# Substitutions in a minibinder against PurS

The target was the phosphoribosylformylglycinamidine synthase subunit PurS from a candidate division WOR-3 bacterium: MPDFRVSVIVRMREDLPEPQGMALEKVLKRLGYDKIREIRVGKVIEFNASGESKEEVKKVVENLAKSIFSNPVIEDFEIRIEEQ

The starting binder had 94 residues: GIYANMGVFQTIDGIYYLWLIKERNGEIRQLSRRADTLEEAAEILRNYIRSVKKEAEELGEEVEFDLDVYSQRPEDLEELREVMEKVLEEEVGN

In silico complex, binder last:
């Protein structure tokens, strides 16, 4: 059965402020990094998955990303899948 | 010394996201956690404060705390701020 490497990239929706990034920006300004702006923090969830095709794996991963990997109220996700 | 920015963000659906951003001599460390209740969020913040205080004691250094509170639920913001600020006062005050 084919094996796939999956990366799920989760980010705050672009139209929402990202408070942890804003806080990190304040910390960097205290350190003198004034030319770094609009920091946004996200997460990447990486794993292997087996399936008959990329399309089947993508469908399963999309369901997981919508329900478990992200909070759909405030986050968007992007899925990257490579056959190994 | 240690500079510790801590924060809480409450989503419209009532979930809490907390962070600790800790800076010492230019080095930054970060933690983040999710909480499903205000009580859980308060406990996470308390643990962050205690952890930083313990580190500062072991290093013989001072600590500066900074707390940011955000909410997508305007009706809950005052209570959220009060609870979080009380935790900070209890752990750092007196």
């Amino acid at each position: 059965m084919p094996d796939f490497r999956v990366s799920v990239i989760v980010r705050m929706r672009e139209d929402l402020p990202e408070p942890q990034g804003m806080a990190l920006e304040k910390v960097l300004k205290r350190l003198g990094y004034d030319k770094i702006r609009e920091i946004r923090v996200g997460k990447v969830i990486e794993f292997n998955a087996s399936g008959e095709s990329k399309e089947e794996v993508k469908k399963v991963v999309e369901n997981l990303a919508k329900s478990i990997f992200s909070n759909p109220v405030i986050e968007d996700f992007e899925i990257r899948i490579e056959e190994q | 010394g240690i500079y510790a920015n801590m924060g809480v963000f409450q989503t419209i659906d009532g979930i809490y996201y907390l962070w600790l951003i800790k800076e010492r001599n230019g080095e930054i460390r970060q933690l983040s956690r999710r909480a499903d209740t205000l009580e859980e969020a308060a406990e996470i913040l308390r643990n962050y404060i205690r952890s930083v205080k313990k580190e500062a004691e072991e290093l013989g250094e001072e600590v500066e705390f900074d707390l940011d509170v955000y909410s997508q639920r305007p009706e809950d913001l005052e209570e959220l701020r009060e609870v979080m600020e009380k935790v900070l006062e209890e752990e750092v005050g007196n």

The site centered on a helical stretch of the target from Pro19 to Leu31, largely hydrophobic but including Gln20, Lys26 and Arg30. The target's strand residue Met12 and loop residues Leu16, Asn71, Val73 and Ile74 completed it. The binder faced this surface with four strands.

All structures and changes in binding described here were computed, not measured. Every substitution was made in the binder.

## p.Asp13Glu

Binding-wise, the p.Asp13Glu variant was predicted to be severely impaired. The binder's loop residue Asp13 had rested against target Val73, and the variant had no reliable modelled placement. Since the charge was conserved, the extra length may have been the problem. The starting design was kept.

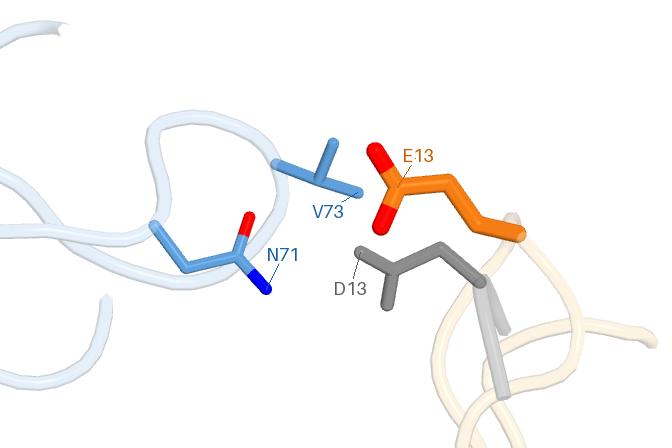
Close-up of p.Asp13Glu with target Asn71 and Val73, showing the old side chain in gray, the new one in orange and target residues in blue. Dashes in these pictures mark polar contacts in a single prediction; some don't hold up in repeat predictions, and the text doesn't count them.

## p.Ile15Thr and p.Gln72Glu

Against the best design so far, the p.Ile15Thr and p.Gln72Glu variant was predicted to bind worse. Binder strand position 15 lost its light contact with target Asn71, while loop position 72 grazed target Leu16 and Pro17 instead of Leu16 and Ile74. Binder Asp13 also left target Val73. Added polarity may have suited this hydrophobic patch poorly, and both substitutions were dropped.

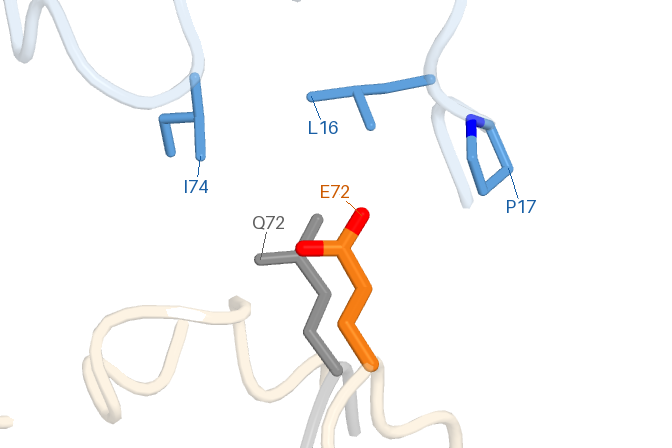
Close-up of p.Gln72Glu with target Leu16, Pro17 and Ile74.

## p.Tyr17Trp and p.Trp19Val

The predicted effect of p.Tyr17Trp with p.Trp19Val was strongly unfavorable. On the binder's second strand, Tyr17 had hydrogen-bonded to target Asn71 and touched Ile74, while Trp19 had covered target Pro19, Gln20 and Ala23. Losing either the hydroxyl or the broad ring at 19 could explain why no convincing complex emerged. Neither was kept.

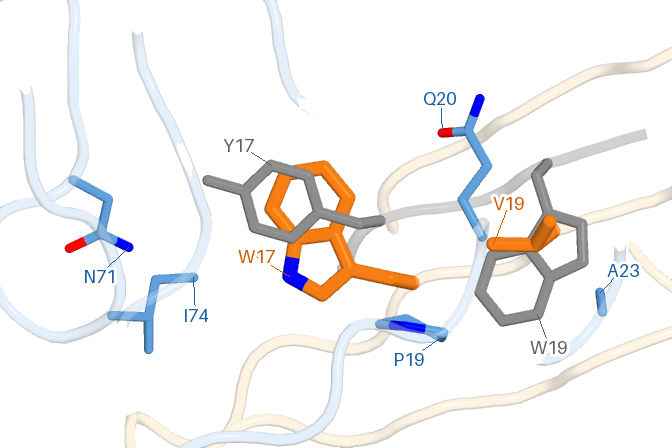
Close-up of p.Tyr17Trp and p.Trp19Val with target Pro19, Gln20, Ala23, Asn71 and Ile74.

## p.Asn5Gly and p.Asp68Glu

Introducing p.Asn5Gly and p.Asp68Glu sharply lowered predicted affinity. Binder Asn5 had brushed target Ala23, Lys26 and Val27, and binder Asp68 had formed a salt bridge with that lysine. The variant's placement was uncertain, and it was discarded. Glycine may have loosened the first strand, or the longer acid may have fitted poorly.

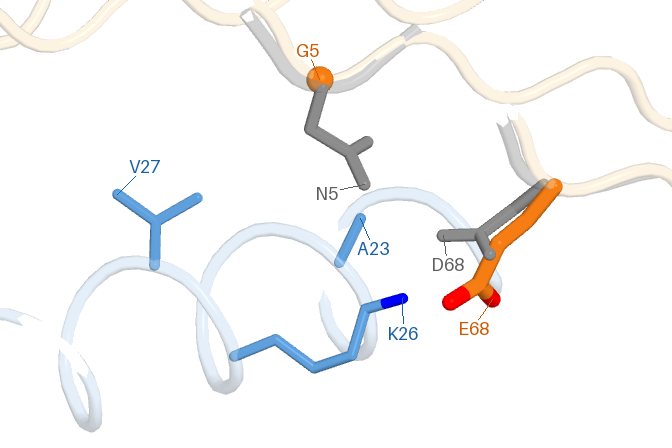
Close-up of p.Asn5Gly and p.Asp68Glu, overlaid on the earlier design's pose, with target Ala23, Lys26 and Val27.

## p.Tyr3Glu and p.Asp66Arg

The binder bearing p.Tyr3Glu and p.Asp66Arg fell far below the best design so far in predicted binding. Binder Tyr3, on the first strand, had lain against target Val27 and Arg30, and binder Asp66, on the fourth, had paired with target Lys26. No dependable pose remained, plausibly because the ring was gone and arginine would repel the lysine. The pair was dropped.

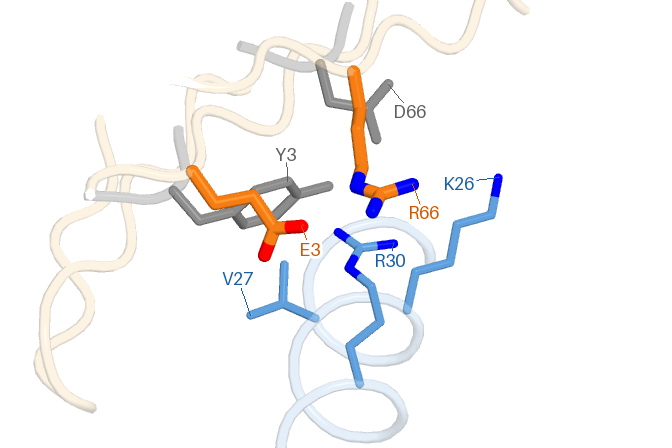
Close-up of p.Tyr3Glu and p.Asp66Arg with target Lys26, Val27 and Arg30.

## p.Tyr3Met and p.Asp68Ser

With p.Tyr3Met and p.Asp68Ser, modelled binding was greatly impaired. The binder gave up both the ring beside target Val27 and Arg30 and an acid bridging to target Lys26. Either loss might explain why it could not be placed reliably, and neither substitution was retained.

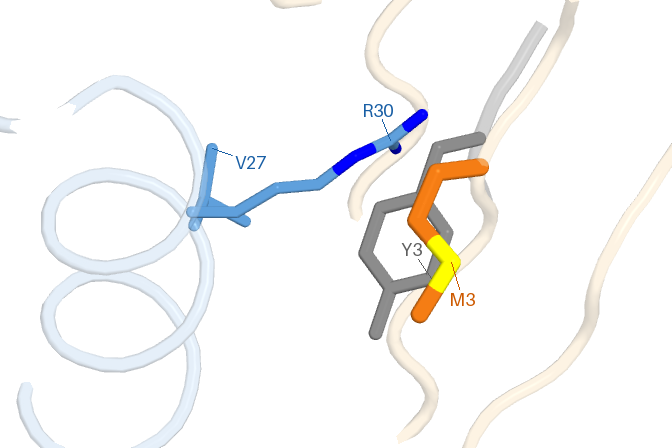
Close-up of p.Tyr3Met with target Val27 and Arg30.

## p.Glu23Asp

Compared with the best design so far, the p.Glu23Asp variant had worse predicted binding. Binder Glu23, on the second strand, had reached target Val27 and Leu31, whereas aspartate reached only Leu31. Binder Ile28 also lost target Leu24. Glutamate's extra methylene probably supplied useful hydrophobic packing, and Glu23 stayed.

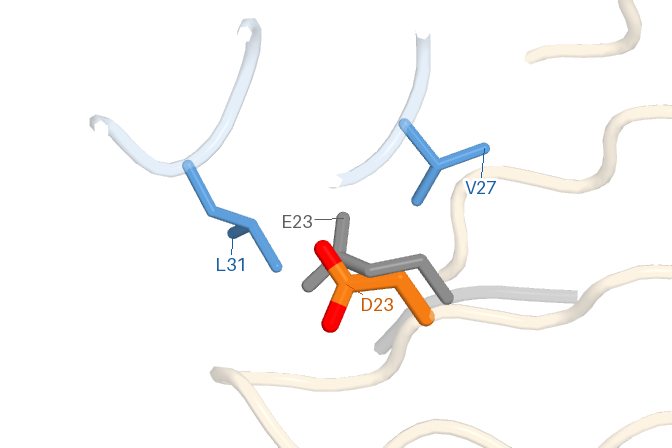
Close-up of p.Glu23Asp with target Val27 and Leu31.

## p.Glu23Arg and p.Gln30Asp

Together, p.Glu23Arg and p.Gln30Asp were computed to be highly unfavorable for binding. Binder Glu23 had touched target Val27 and Leu31, while binder Gln30, on the third strand, had hydrogen-bonded to target Gln20 and leaned on Leu24. The variant gave no trustworthy complex and was set aside. A positive charge near the target's basic residues, or an acid beside its Leu24, may have been responsible.

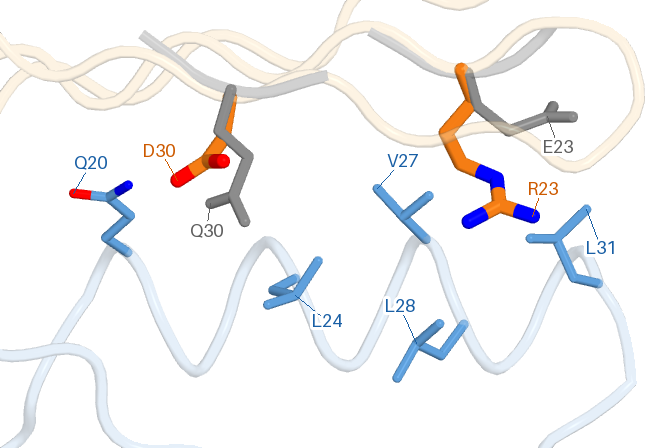
Close-up of p.Glu23Arg and p.Gln30Asp, overlaid on the earlier design's pose, with target Gln20, Leu24, Val27 and Leu31.

## p.Gln72Met

Introducing p.Gln72Met raised predicted affinity. This binder loop position only grazed target Leu16 and Ile74 both before and after, so the contacts alone did not explain the gain. Methionine's nonpolar side chain plausibly suited those neighbors better than an amide. This variant became the best design so far.

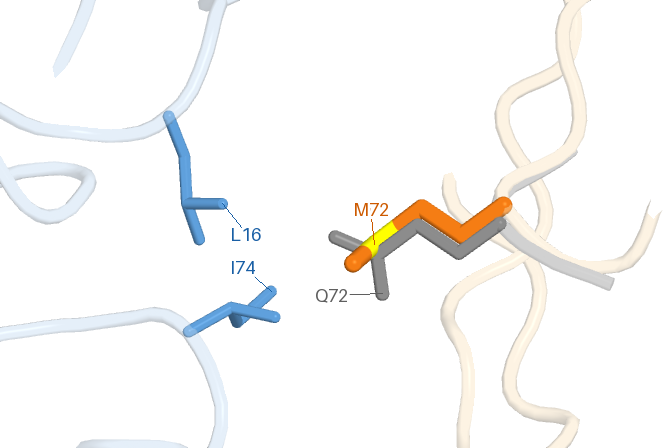
Close-up of p.Gln72Met with target Leu16 and Ile74.

## p.Tyr3Phe

The binder bearing p.Tyr3Phe was predicted to perform much like the best design so far. Phenylalanine lay against target Val27 and Arg30 as tyrosine had, suggesting that the hydroxyl contributed little. The variant was not adopted.

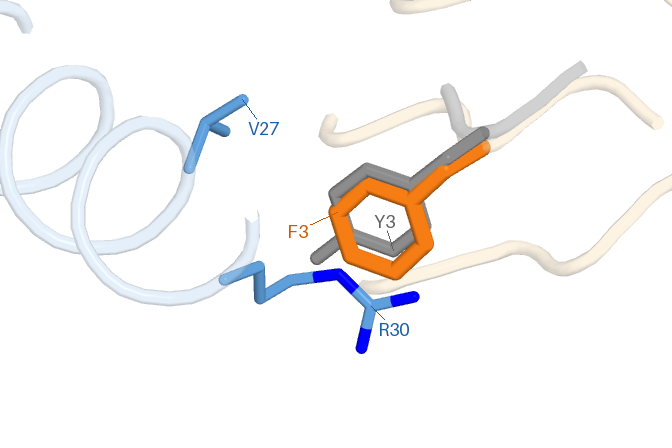
Close-up of p.Tyr3Phe with target Val27 and Arg30.

## p.Thr11Tyr

For the p.Thr11Tyr variant, predicted binding was impaired. Binder Thr11, on the first strand, had touched target Ile74. Tyrosine kept that contact, reached target Met12 and Leu16, and hydrogen-bonded to the backbone of target Pro17. Binder Met72 also settled against target Leu16.

However, binder Phe9 traded target Met12 for Pro17, and binder Tyr17 lost both target Asn71 and Ile74. The bulky ring apparently displaced interactions worth more than those it added, and it was not kept.

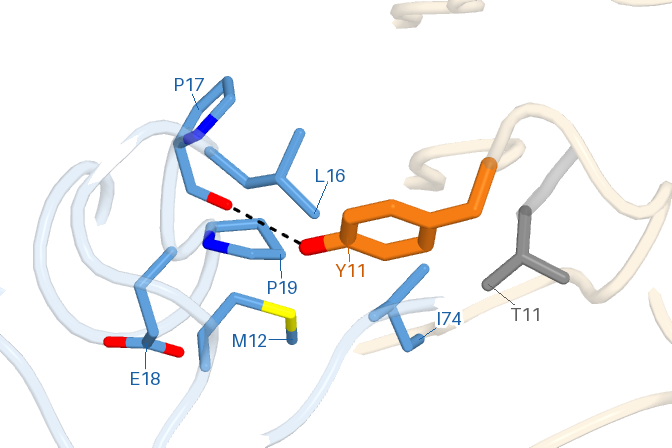
Close-up of p.Thr11Tyr with target Met12, Leu16, Pro17 and Ile74.

## p.Asn5Ser and p.Ser32Gly

Set against the best design so far, the p.Asn5Ser and p.Ser32Gly variant was predicted to bind far worse. Binder Asn5 had only skimmed target Ala23, Lys26 and Val27, and binder Ser32 had scarcely reached target Gln20. Such light contacts did not explain the loss of a reliable pose, though glycine may again have destabilized a strand. Both were dropped.

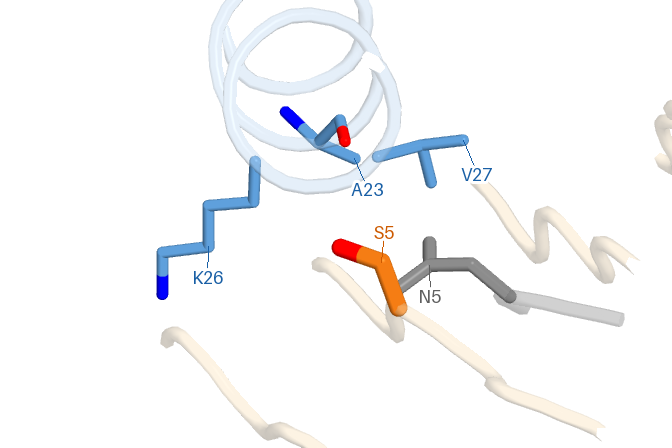
Close-up of p.Asn5Ser with target Ala23, Lys26 and Val27.

## p.Tyr3Phe and p.Asp76Glu

The computed effect of p.Tyr3Phe with p.Asp76Glu was favorable for binding. Binder Phe3 kept target Arg30 but not Val27, and position 76, in the binder's second helix, made no lasting target contact with either acid. Since p.Tyr3Phe alone had been neutral, the gain presumably came from p.Asp76Glu or the combination, for reasons the contacts did not reveal. Both were carried forward with Met72.

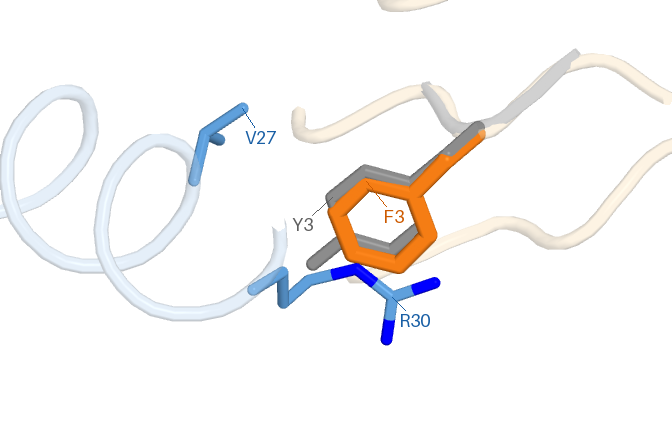
Close-up of p.Tyr3Phe with target Val27 and Arg30.

## p.Asp13Glu and p.Asp66Asn

Introducing p.Asp13Glu and p.Asp66Asn greatly lowered expected affinity. In the best design so far, binder Asp13 hydrogen-bonded to target Asn71 and touched Val73, and binder Asp66 bridged to target Lys26. The variant had no well-defined placement and was discarded. Because p.Asp13Glu had been very damaging alone, the cost of neutralizing Asp66 remained unknown.

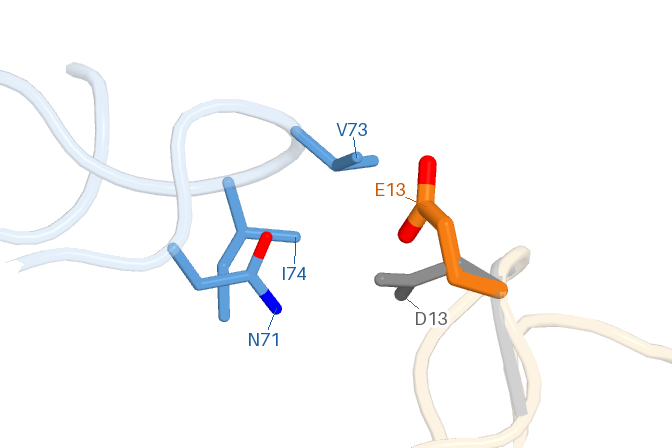
Close-up of p.Asp13Glu, overlaid on the earlier design's pose, with target Asn71, Val73 and Ile74.

## p.Thr11Ser and p.Val83Tyr

The binder bearing p.Thr11Ser and p.Val83Tyr outperformed the best design so far in predicted binding. Binder Ser11 retained threonine's contact with target Ile74, while position 83, in the binder's second helix, had no stable target contact before or after. The contacts did not account for the gain, and neither substitution was tested alone. Both were carried forward.

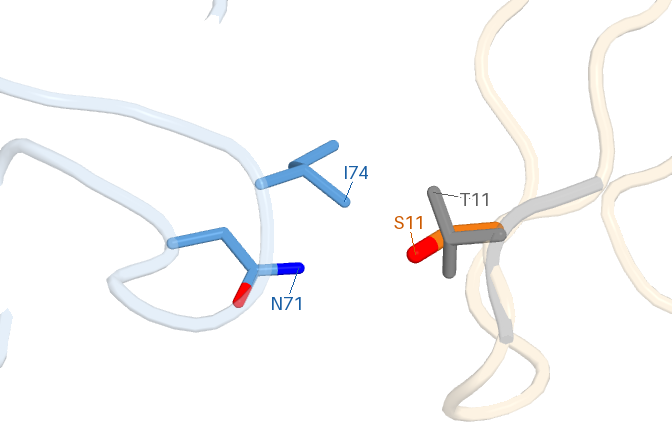
Close-up of p.Thr11Ser with target Asn71 and Ile74.

## p.Ile12Val and p.Tyr17Glu

With p.Ile12Val and p.Tyr17Glu, computed binding was severely impaired. Binder loop position 12 remained marginal, brushing target Ile74 as well as Val73. Binder Glu17 lost tyrosine's hydrogen bond to target Asn71 and its packing against Ile74. Farther away, binder Gln30 left target Leu24, and binder Ser32 lost a hydrogen bond to target Gln20. Removing the tyrosine seemed the likelier cause, though it was not isolated. Neither was kept.

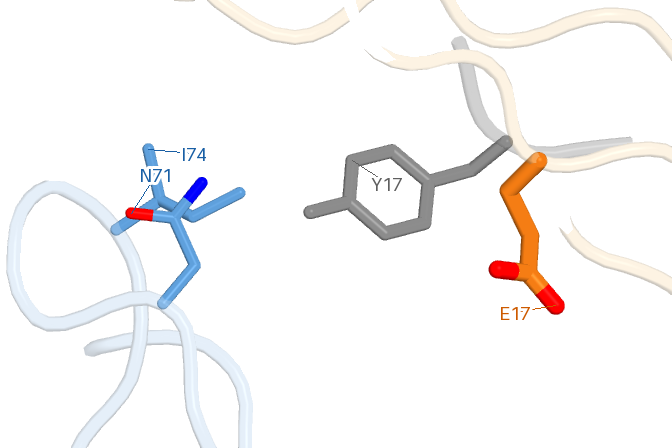
Close-up of p.Tyr17Glu with target Asn71 and Ile74.

## p.Ile2Tyr and p.Gln30Met

The p.Ile2Tyr and p.Gln30Met variant was judged about equivalent to the best design so far in predicted binding. Binder position 2 made no consistent target contact either way. Binder Met30 kept target Leu24 but lacked the hydrogen bond to Gln20, while binder Ile28 gained target Val27. Hydrophobic packing may have offset the missing bond. The pair was not adopted.

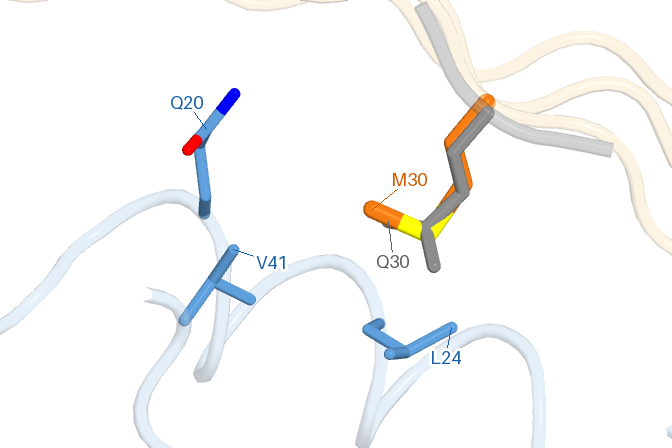
Close-up of p.Gln30Met with target Gln20, Leu24 and Val41.

## The final design and what the predictions favored

The overall best design carried p.Tyr3Phe, p.Thr11Ser, p.Gln72Met, p.Asp76Glu and p.Val83Tyr: GIFANMGVFQSIDGIYYLWLIKERNGEIRQLSRRADTLEEAAEILRNYIRSVKKEAEELGEEVEFDLDVYSMRPEELEELREYMEKVLEEEVGN

It was predicted to bind far better than the starting design, and its interface was modelled with confidence.

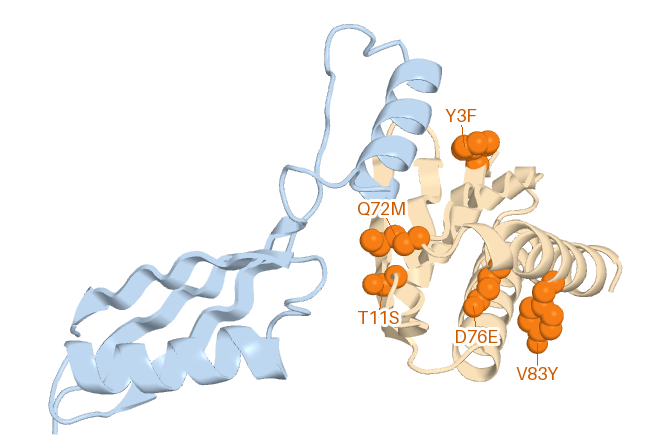
The whole final complex, with the target in pale blue, the binder in pale orange and side chains that differ from the start as orange spheres.

The predictions favored broad packing over the target's helical stretch, supplied by binder Phe9, Trp19, Ile21, Ile28 and Tyr70, with glutamate preferred to aspartate at 23. Either tyrosine or phenylalanine served at binder position 3, and glutamine or, apparently, methionine at 30. The best designs also kept binder Glu64 opposite target Arg30, and binder Asp66 and Asp68 opposite target Lys26.

Against the target's loops, the predictions favored a binder with a small residue at 11, aspartate at 13 and tyrosine at 17 to hydrogen-bond with target Asn71, and methionine at 72 beside target Leu16 and Ile74.

They argued against bulk at binder position 11 and a longer acid at 13. From paired substitutions only, they also disfavored glycine in the binder's strands, replacing its Tyr17 or Trp19, and altering the acids that faced target Lys26.